Engineer: The target is a DUF4864 domain-containing protein from a Paracoccaceae bacterium: MKTIIFSLFLLIWPTASFASDTDTIEIQETISQQISSFQVDDFEKAFTFASPSIKSMFGNSKNFGKMVRRGFPMVWRTKGVTYLELSILNGDPVQRVMITDINAEIFILNYIMTKTDKGWKIRGVTIDERPST

The starting nanobody, numbered sequentially rather than by an antibody scheme, is: QVQLQESGGGLVQAGGSLRLSCKASGIKLSDYWMTWYRQAPGKERELVALIMPNGNFLTVDSVKGRFTISRDNVQNTVYLEMNNLKPEDTAVYYCNAFNERADENYWGQGTQVTVSS

The two are predicted to dock like this:
């Protein structure tokens, strides 16, 4: 990844609806760190990357970890991570991520991101519906 | 306007059973994370059970094997089946609906569950 210069970071121009290169790096680092934390069952660390809304919903990392294992097993035990496009949807950055699970099955996840005083946080994760759903 | 209406609470002896209902209006329940919380006097609200839009669900350890969450998309209602109730289950039980894409969060008014010894 290349270093983002200050003028690029100041994408205050009316270049509507896309994140800067610095934002992209930080968003992907946030997602990567959370997924890495799942691999070693460090749900306390993984929970730190969740948005305030998600933290309020689950209350603690133990409940969050139960949700991850049951609802998103492909990120709990992951064989591969590939970052796809980053887009803006209704004002929110959405990072699409291709996950290869331990059975070599492919999932496309949409990470809905929010900026906080503590950096980028994960507000939600949805799995792309396959044509059959 | 969105409304969540809990019902089914009441007074029950220890070892008894109750079924809580949360009927939703103004939203399609299958698009939401549906969660049961409870709050005892002087304690913080705690998560009890949730069901995701995809149908996956969880319950917390303190109610494992005793409580079951389920959803009826036709009746637009989520249920909490509570068996083998204990005095520590005494609380106001709240229904919550959360949609992460819309950042929407709705609460019901709560229903009291009282378990006597």
């Amino acid at each position: 990844m290349k270093t983002i210069i200050f003028s690029l970071f100041l994408l205050i121009w009316p270049t509507a609806s896309f994140a800067s290169d610095t934002d992209t790096i930080e968003i992907q680092e946030t997602i990567s760190q959370q997924i890495s934390s799942f691999q070693v069952d460090d749900f306390e660390k993984a929970f730190t990357f969740a948005s305030p809304s998600i933290k309020s919903m689950f209350g603690n990392s133990k409940n969050f970890g139960k949700m991850v294992r049951r609802g998103f097993p492909m990120v709990w035990r992951t064989k591969g991570v590939t970052y796809l496009e980053l887009s803006i949807l209704n004002g929110d950055p959405v990072q699409r991520v291709m996950i290869t699970d331990i059975n070599a099955e492919i999932f496309i996840l949409n990470y809905i991101m929010t900026k906080t005083d503590k950096g980028w946080k994960i507000r939600g994760v949805t799995i792309d519906e396959r044509p059959s759903t | 306007q969105v409304q969540l209406q809990e019902s089914g609470g009441g007074l029950v002896q220890a070892g008894g059973s109750l079924r809580l209902s949360c009927k939703a209006s103004g939203i399609k329940l299958s698009d939401y994370w549906m969660t049961w919380y409870r709050q005892a006097p002087g304690k913080e609200r705690e998560l009890v059970a949730l069901i995701m839009p995809n149908g996956n669900f969880l319950t917390v350890d303190s109610v494992k094997g005793r409580f079951t969450i389920s959803r009826d998309n036709v009746q637009n209602t989520v249920y909490l089946e509570m068996n083998n109730l204990k005095p520590e289950d005494t609380a106001v039980y709240y229904c919550n609906a959360f949609n992460e894409r819309a950042d929407e969060n709705y609460w019901g008014q709560g229903t009291q569950v009282t378990v006597s010894s």

What does the site look like?

Analyst: All structures and binding effects here are computational predictions, with no experimental measurements behind them. The target offers a helical surface, where hydrophobic Met57, Phe58 and Met67 lie near basic Lys62, Lys66 and Arg70. The nanobody covers it with CDR1, CDR2 and framework residues, while CDR3 reaches the target's strands around Ile112 and Arg123 to Thr126.

Engineer: The first trial changes Thr35 to Trp in CDR1 and Thr59 to Trp in CDR2. What happens?

Analyst: The modelled interface deteriorates sharply. The threonines only graze target Met57 and Lys66, and with the tryptophans no reliable binding arrangement emerges. At least one position may lack room for so large a ring.

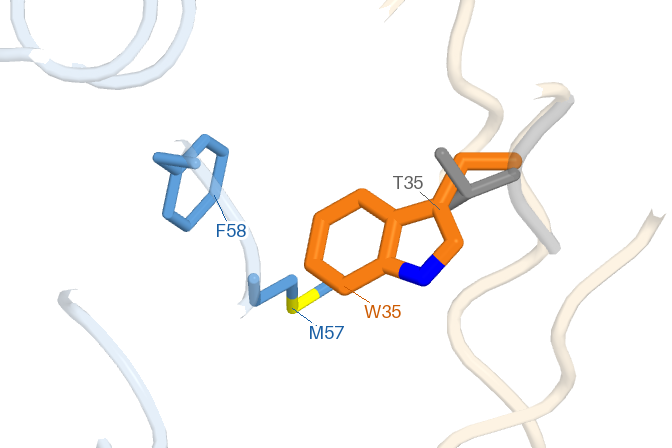
Thr35 to Trp, overlaid on the earlier pose near target Met57 and Phe58, with the old side chain gray, the new orange and target residues blue. Dashes in these pictures mark polar contacts in a single prediction; the text counts only contacts that most of the models share.

Engineer: What about Asn54 to Arg in CDR2, with Glu100 to Met in CDR3?

Analyst: Predicted affinity rises greatly, making this the working design. Asn54 skims target Gly71, whereas the longer arginine reaches Ile127. Met100 keeps the glutamate's backbone hydrogen bond to target Arg123 and its contacts with Gly124 and Thr126, adding Val125. An uncharged chain plausibly suits this strand surface, though either replacement could drive the gain.

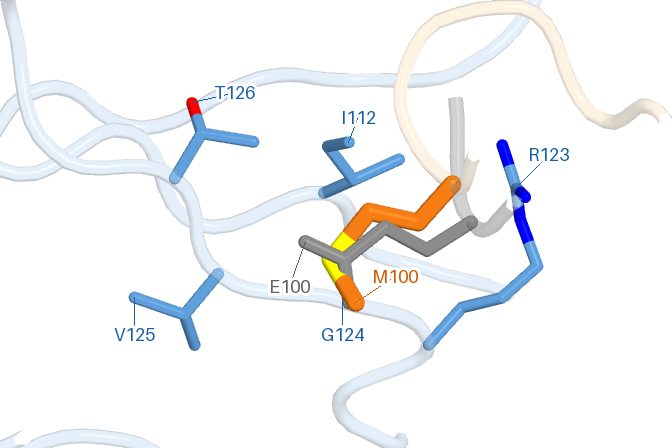
Glu100 to Met beside target Ile112 and Arg123 to Thr126.

Engineer: And Leu50 to Ala with Arg54 to Tyr, both in CDR2?

Analyst: The calculation strongly disfavors them. Alanine loses the leucine's contact with target Phe58, and tyrosine gives up Ile127 for a glancing touch on Glu129. The nanobody shifts, also losing the hydrogen bond from its Asn56 to the target's Arg70 backbone.

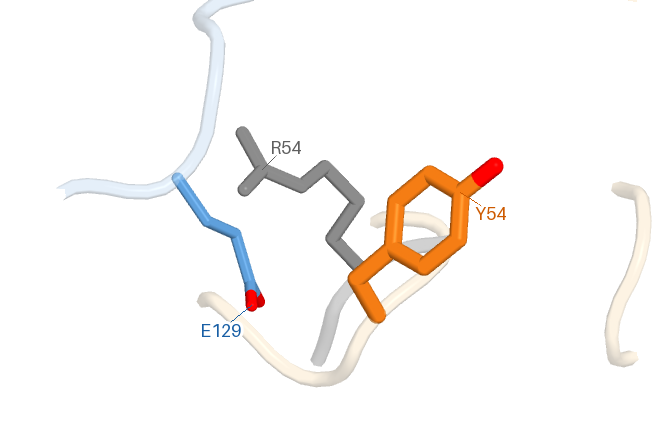
Arg54 to Tyr near target Glu129, with the old binder overlaid on the new pose.

Engineer: How do Leu58 to Phe in CDR2 and Arg101 to Thr in CDR3 fare?

Analyst: Predicted affinity holds about level, so the working design stays. The new ring keeps the leucine's contacts with target Lys66 and Met67 and adds the target's Phe58. Threonine loses the arginine's hydrogen bond to target Thr126. These effects may cancel, or both may be small.

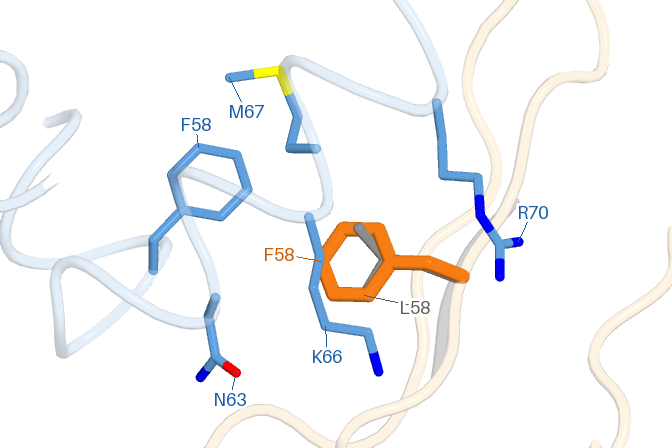
Leu58 to Phe among target Phe58, Asn63, Lys66, Met67 and Arg70.

Engineer: Suppose we change Leu50 to Gly and, in CDR3, Phe98 to Ala?

Analyst: That is expected to hurt badly. Ala98 still meets target Met57, as the phenylalanine does, but Gly50 leaves target Phe58 and the pose shifts. Alongside the Ala50 result, this suggests position 50 needs some hydrophobic bulk, although neither trial isolates it.

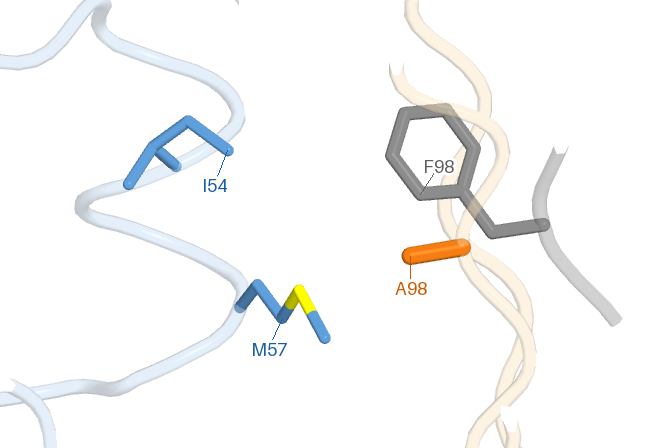
Phe98 to Ala near target Ile54 and Met57.

Engineer: What do Leu50 to Met and Leu58 to Ile do?

Analyst: The modelled interface is about as good as before, and neither is kept. Met50 retains target Phe58 and adds Met67, while Ile58 keeps Met67 and trades Lys66 for Arg70. The pose shifts here too, so movement alone need not be costly.

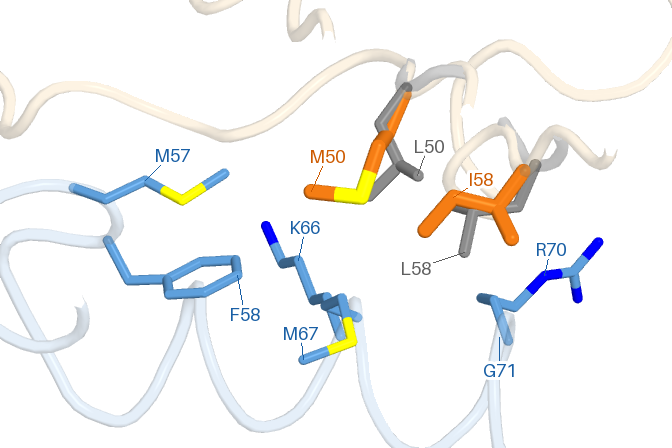
Leu58 to Ile and Leu50 to Met near target Phe58, Lys66, Met67 and Arg70, with the old binder overlaid on the new pose.

Engineer: How about Leu50 to Phe, with Asp103 to Leu in CDR3?

Analyst: Predicted affinity falls. Phe50 reaches target Met67 as well as Phe58, but the binder's Leu58 loses Met67. Leu103 still lies against target Arg123, without the aspartate's salt bridge. Crowding by the ring or the missing polar partner could be responsible.

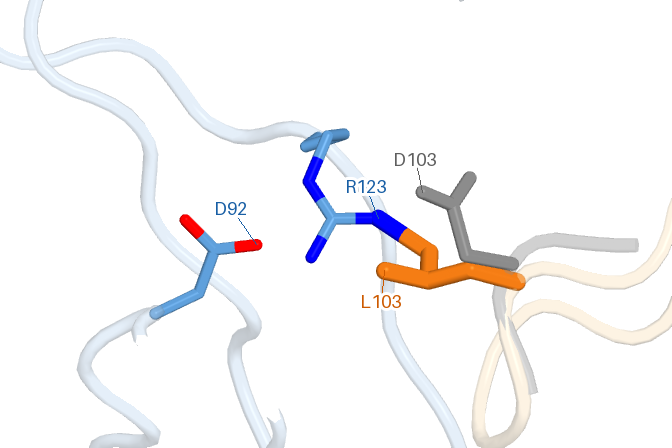
Asp103 to Leu near target Asp92 and Arg123.

Engineer: What comes of Phe57 to Gln in CDR2, with Arg101 to Lys?

Analyst: The calculation shows no real preference, and the working design stands. Position 57 bonds to target Arg70 through its backbone, which glutamine does equally well. Lys101 loses the hydrogen bond to target Thr126, hinting again that this bond is dispensable.

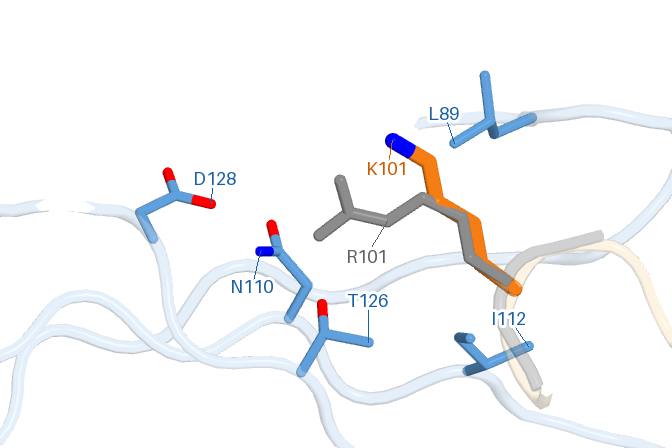
Arg101 to Lys near target Leu89, Asn110, Ile112, Thr126 and Asp128.

Engineer: And Asn56 to Ser in CDR2, with Asp103 to Asn?

Analyst: The modelled interface improves, and both join the working design. The smaller serine keeps the hydrogen bond to the target's Arg70 backbone while shedding the asparagine's packing against Arg70 and Gly71. Asn103 exchanges the salt bridge to target Arg123 for a hydrogen bond, so a neutral polar partner appears sufficient. The binder's Arg54 also gains a salt bridge with target Glu129, which may contribute.

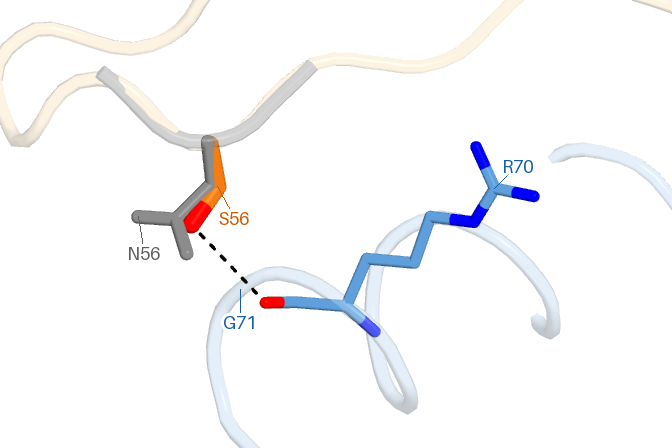
Asn56 to Ser beside target Arg70 and Gly71.

Engineer: What follows from Thr35 to Val and Arg101 to Gly?

Analyst: Predicted affinity is essentially unchanged, and neither carries forward. Valine, similar in size to threonine, brushes target Met57 just as lightly. Glycine gives up the arginine's contact with target Leu89, suggesting that side chain contributes little.

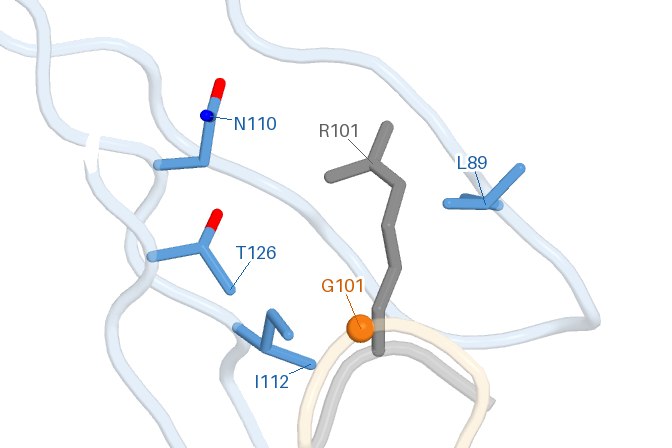
Arg101 to Gly near target Leu89, Asn110, Ile112 and Thr126.

Engineer: What about Trp33 to Val in CDR1, with Arg54 to Thr?

Analyst: Predicted affinity decreases. The broad tryptophan spans target Met57, Met67 and Phe72, whereas valine reaches only Met57. Threonine loses both Ile127 and the salt bridge to Glu129 on the target. Both side chains seem too short, though their costs cannot be separated.

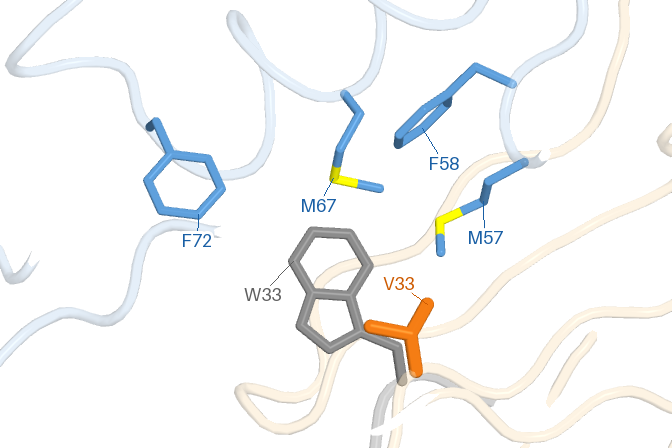
Trp33 to Val near target Met57, Phe58, Met67 and Phe72.

Engineer: Within CDR3, how do Phe98 to Leu, Arg101 to Leu and Ala102 to Leu turn out?

Analyst: They are favored by the calculation, and the working design takes all three. Leu98 preserves the contact with target Met57. Leu101 adds target Ile112 to the arginine's Leu89, placing an aliphatic chain on an aliphatic patch. Leu102 just reaches target Asn90, where alanine has no lasting contact. Position 101 offers a plausible explanation, but is not isolated.

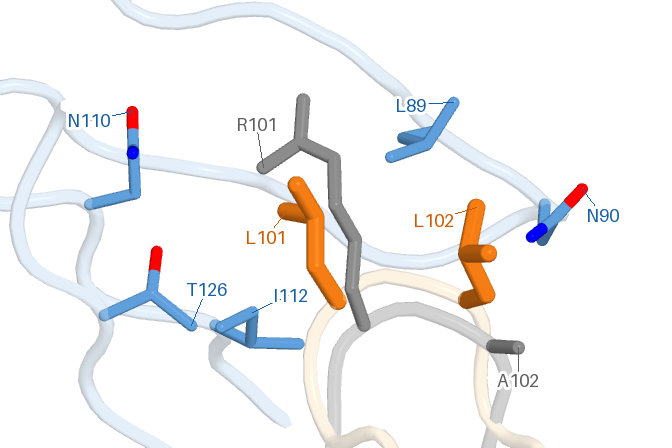
Arg101 to Leu and Ala102 to Leu near target Leu89, Asn90, Asn110, Ile112 and Thr126.

Engineer: And Trp33 to Leu with Ser56 to Phe?

Analyst: Predicted affinity falls steeply. Leu33 loses target Met67 and Phe72 and scarcely meets Met57. Phe56 rests against target Met67, Arg70 and Gly71, but its ring cannot make the serine's hydrogen bond. The binder's Met52 also loses Met67 and Gly71, and its Phe57 loses the backbone bond to Arg70, suggesting a disturbed CDR2.

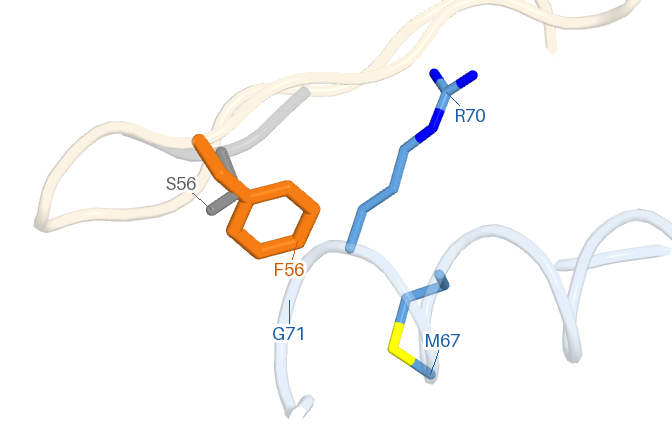
Ser56 to Phe beside target Met67, Arg70 and Gly71.

Engineer: What happens with Thr35 to Val, plus Met52 to Phe and Ser56 to Trp in CDR2?

Analyst: The modelled interface deteriorates greatly. Val35 remains at the fringe of target Met57, and Phe52 adds Arg70 to the methionine's Met67 and Gly71 contacts. Trp56 loses the hydrogen bond and hardly meets target Arg70. Since Val35 appears tolerated earlier, the aromatic replacements are the likelier cause.

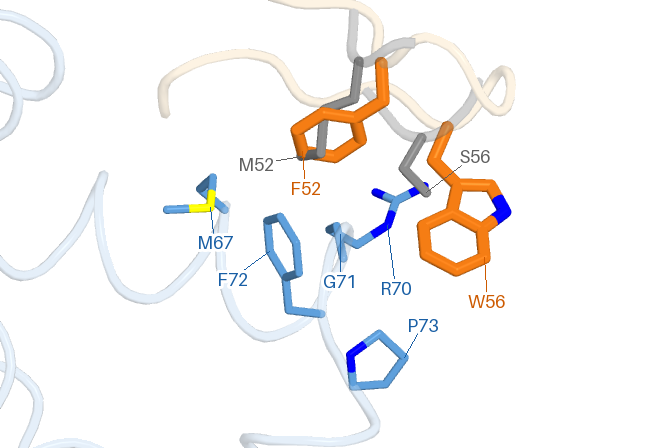
Met52 to Phe and Ser56 to Trp near target Met67 and Arg70 to Pro73.

Engineer: How about Leu58 to Tyr with Leu102 to Asn?

Analyst: This pair is expected to hurt. Tyrosine gains a hydrogen bond to target Asn63 but leaves Met67, and the binder's Thr59 loses its backbone bond to target Lys66. Asn102, like leucine, only skirts target Asn90. The new polar contact apparently does not repay the losses.

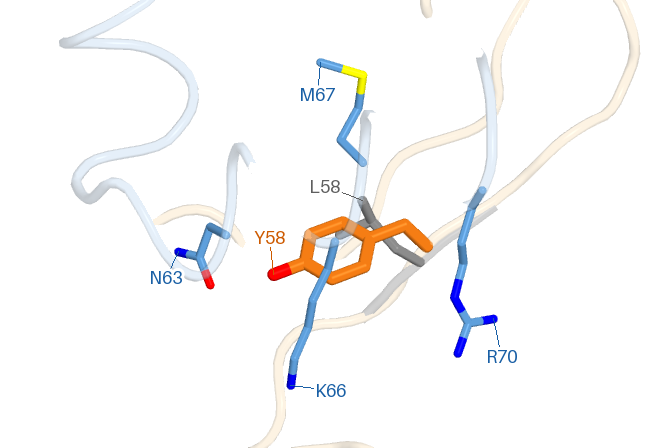
Leu58 to Tyr among target Asn63, Lys66, Met67 and Arg70.

Engineer: What do Met100 to Gln, Leu101 to Arg and Asn103 to Gly do?

Analyst: They are heavily disfavored by the calculation, which finds no dependable pose. The original residues engage target Gly124, Leu89, Ile112 and Arg123. Earlier designs accommodate Arg101, so the trouble may lie in the other replacements or in weakening the whole loop's hold at once.

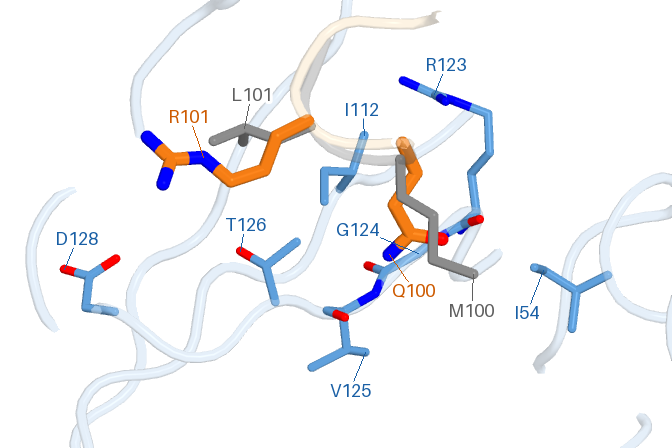
Met100 to Gln and Leu101 to Arg, overlaid on the earlier pose near target Ile112 and Arg123 to Thr126.

Engineer: And Leu58 to Phe with Met100 to Tyr?

Analyst: Predicted affinity decreases. The phenylalanine adds target Phe58 and Arg70 to the leucine's contacts. Tyr100 reaches target Ile54 but loses the backbone bond to Arg123, while the binder's Trp33 and Leu98 both leave target Met57. The same replacement at 58 appears tolerated earlier, which points tentatively to the tyrosine.

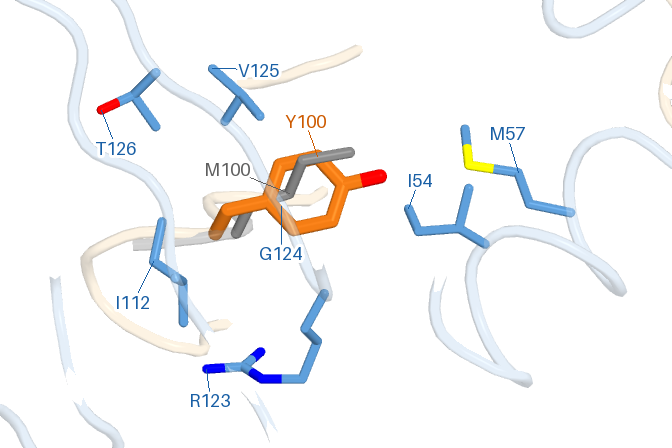
Met100 to Tyr near target Ile54, Met57, Ile112 and Arg123 to Thr126.

Engineer: What about Leu50 to Val, Phe57 to Tyr and Asn103 to Lys?

Analyst: Predicted affinity stays much the same, and none is adopted. Val50 only lightly meets target Met57 and Phe58, while Tyr57 keeps the backbone bond to target Arg70. Lys103 trades the hydrogen bond to target Arg123 for a bond to the Asn90 backbone and a salt bridge with Asp92. Repulsion from Arg123 may offset those gains.

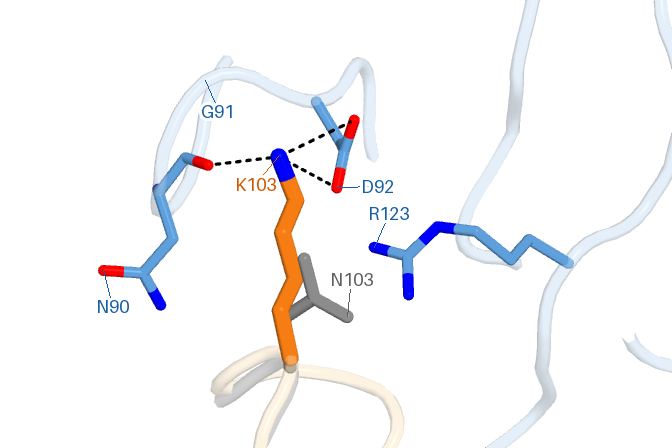
Asn103 to Lys near target Asn90, Gly91, Asp92 and Arg123.

Engineer: Which design is best overall?

Analyst: The working design carrying Arg54, Ser56, Leu98, Met100, Leu101, Leu102 and Asn103. Its interface is confidently modelled, and its predicted affinity is far above the start's. Its sequence is: QVQLQESGGGLVQAGGSLRLSCKASGIKLSDYWMTWYRQAPGKERELVALIMPRGSFLTVDSVKGRFTISRDNVQNTVYLEMNNLKPEDTAVYYCNALNMLLNENYWGQGTQVTVSS

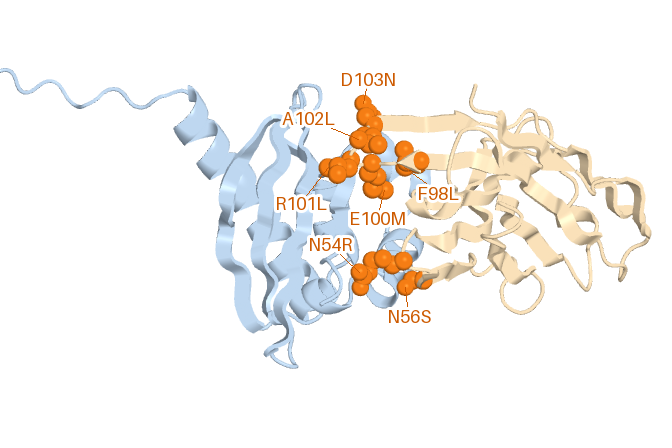
The final complex, with the target pale blue, the binder pale orange and side chains that differ from the start as orange spheres.

Engineer: So what does this target want from a binder?

Analyst: The predictions favor hydrophobic cover over target Met57, Phe58, Met67 and Phe72, supplied by the binder's broad Trp33 and medium-sized chains at 50, 52, 58 and 98. Around that patch, they favor a small hydrogen-bonding residue at 56 for the target's Arg70 backbone and a long, positive Arg54 for Ile127 and Glu129. Framework Asp61 pairs with target Lys62 and Lys66 in both the starting and final designs. On the target's strands, they favor Met100 along Gly124, Leu101 on Leu89 and Ile112, and a polar residue at 103 beside Arg123. Position 57 bonds through its backbone and tolerates varied side chains.

Because the replacements come in groups, the warnings are inferences too: avoid shrinking 33, cutting 50 down to Ala or Gly, removing Arg54, placing aromatic rings at 56 or 100, or putting tryptophans at 35 and 59 together.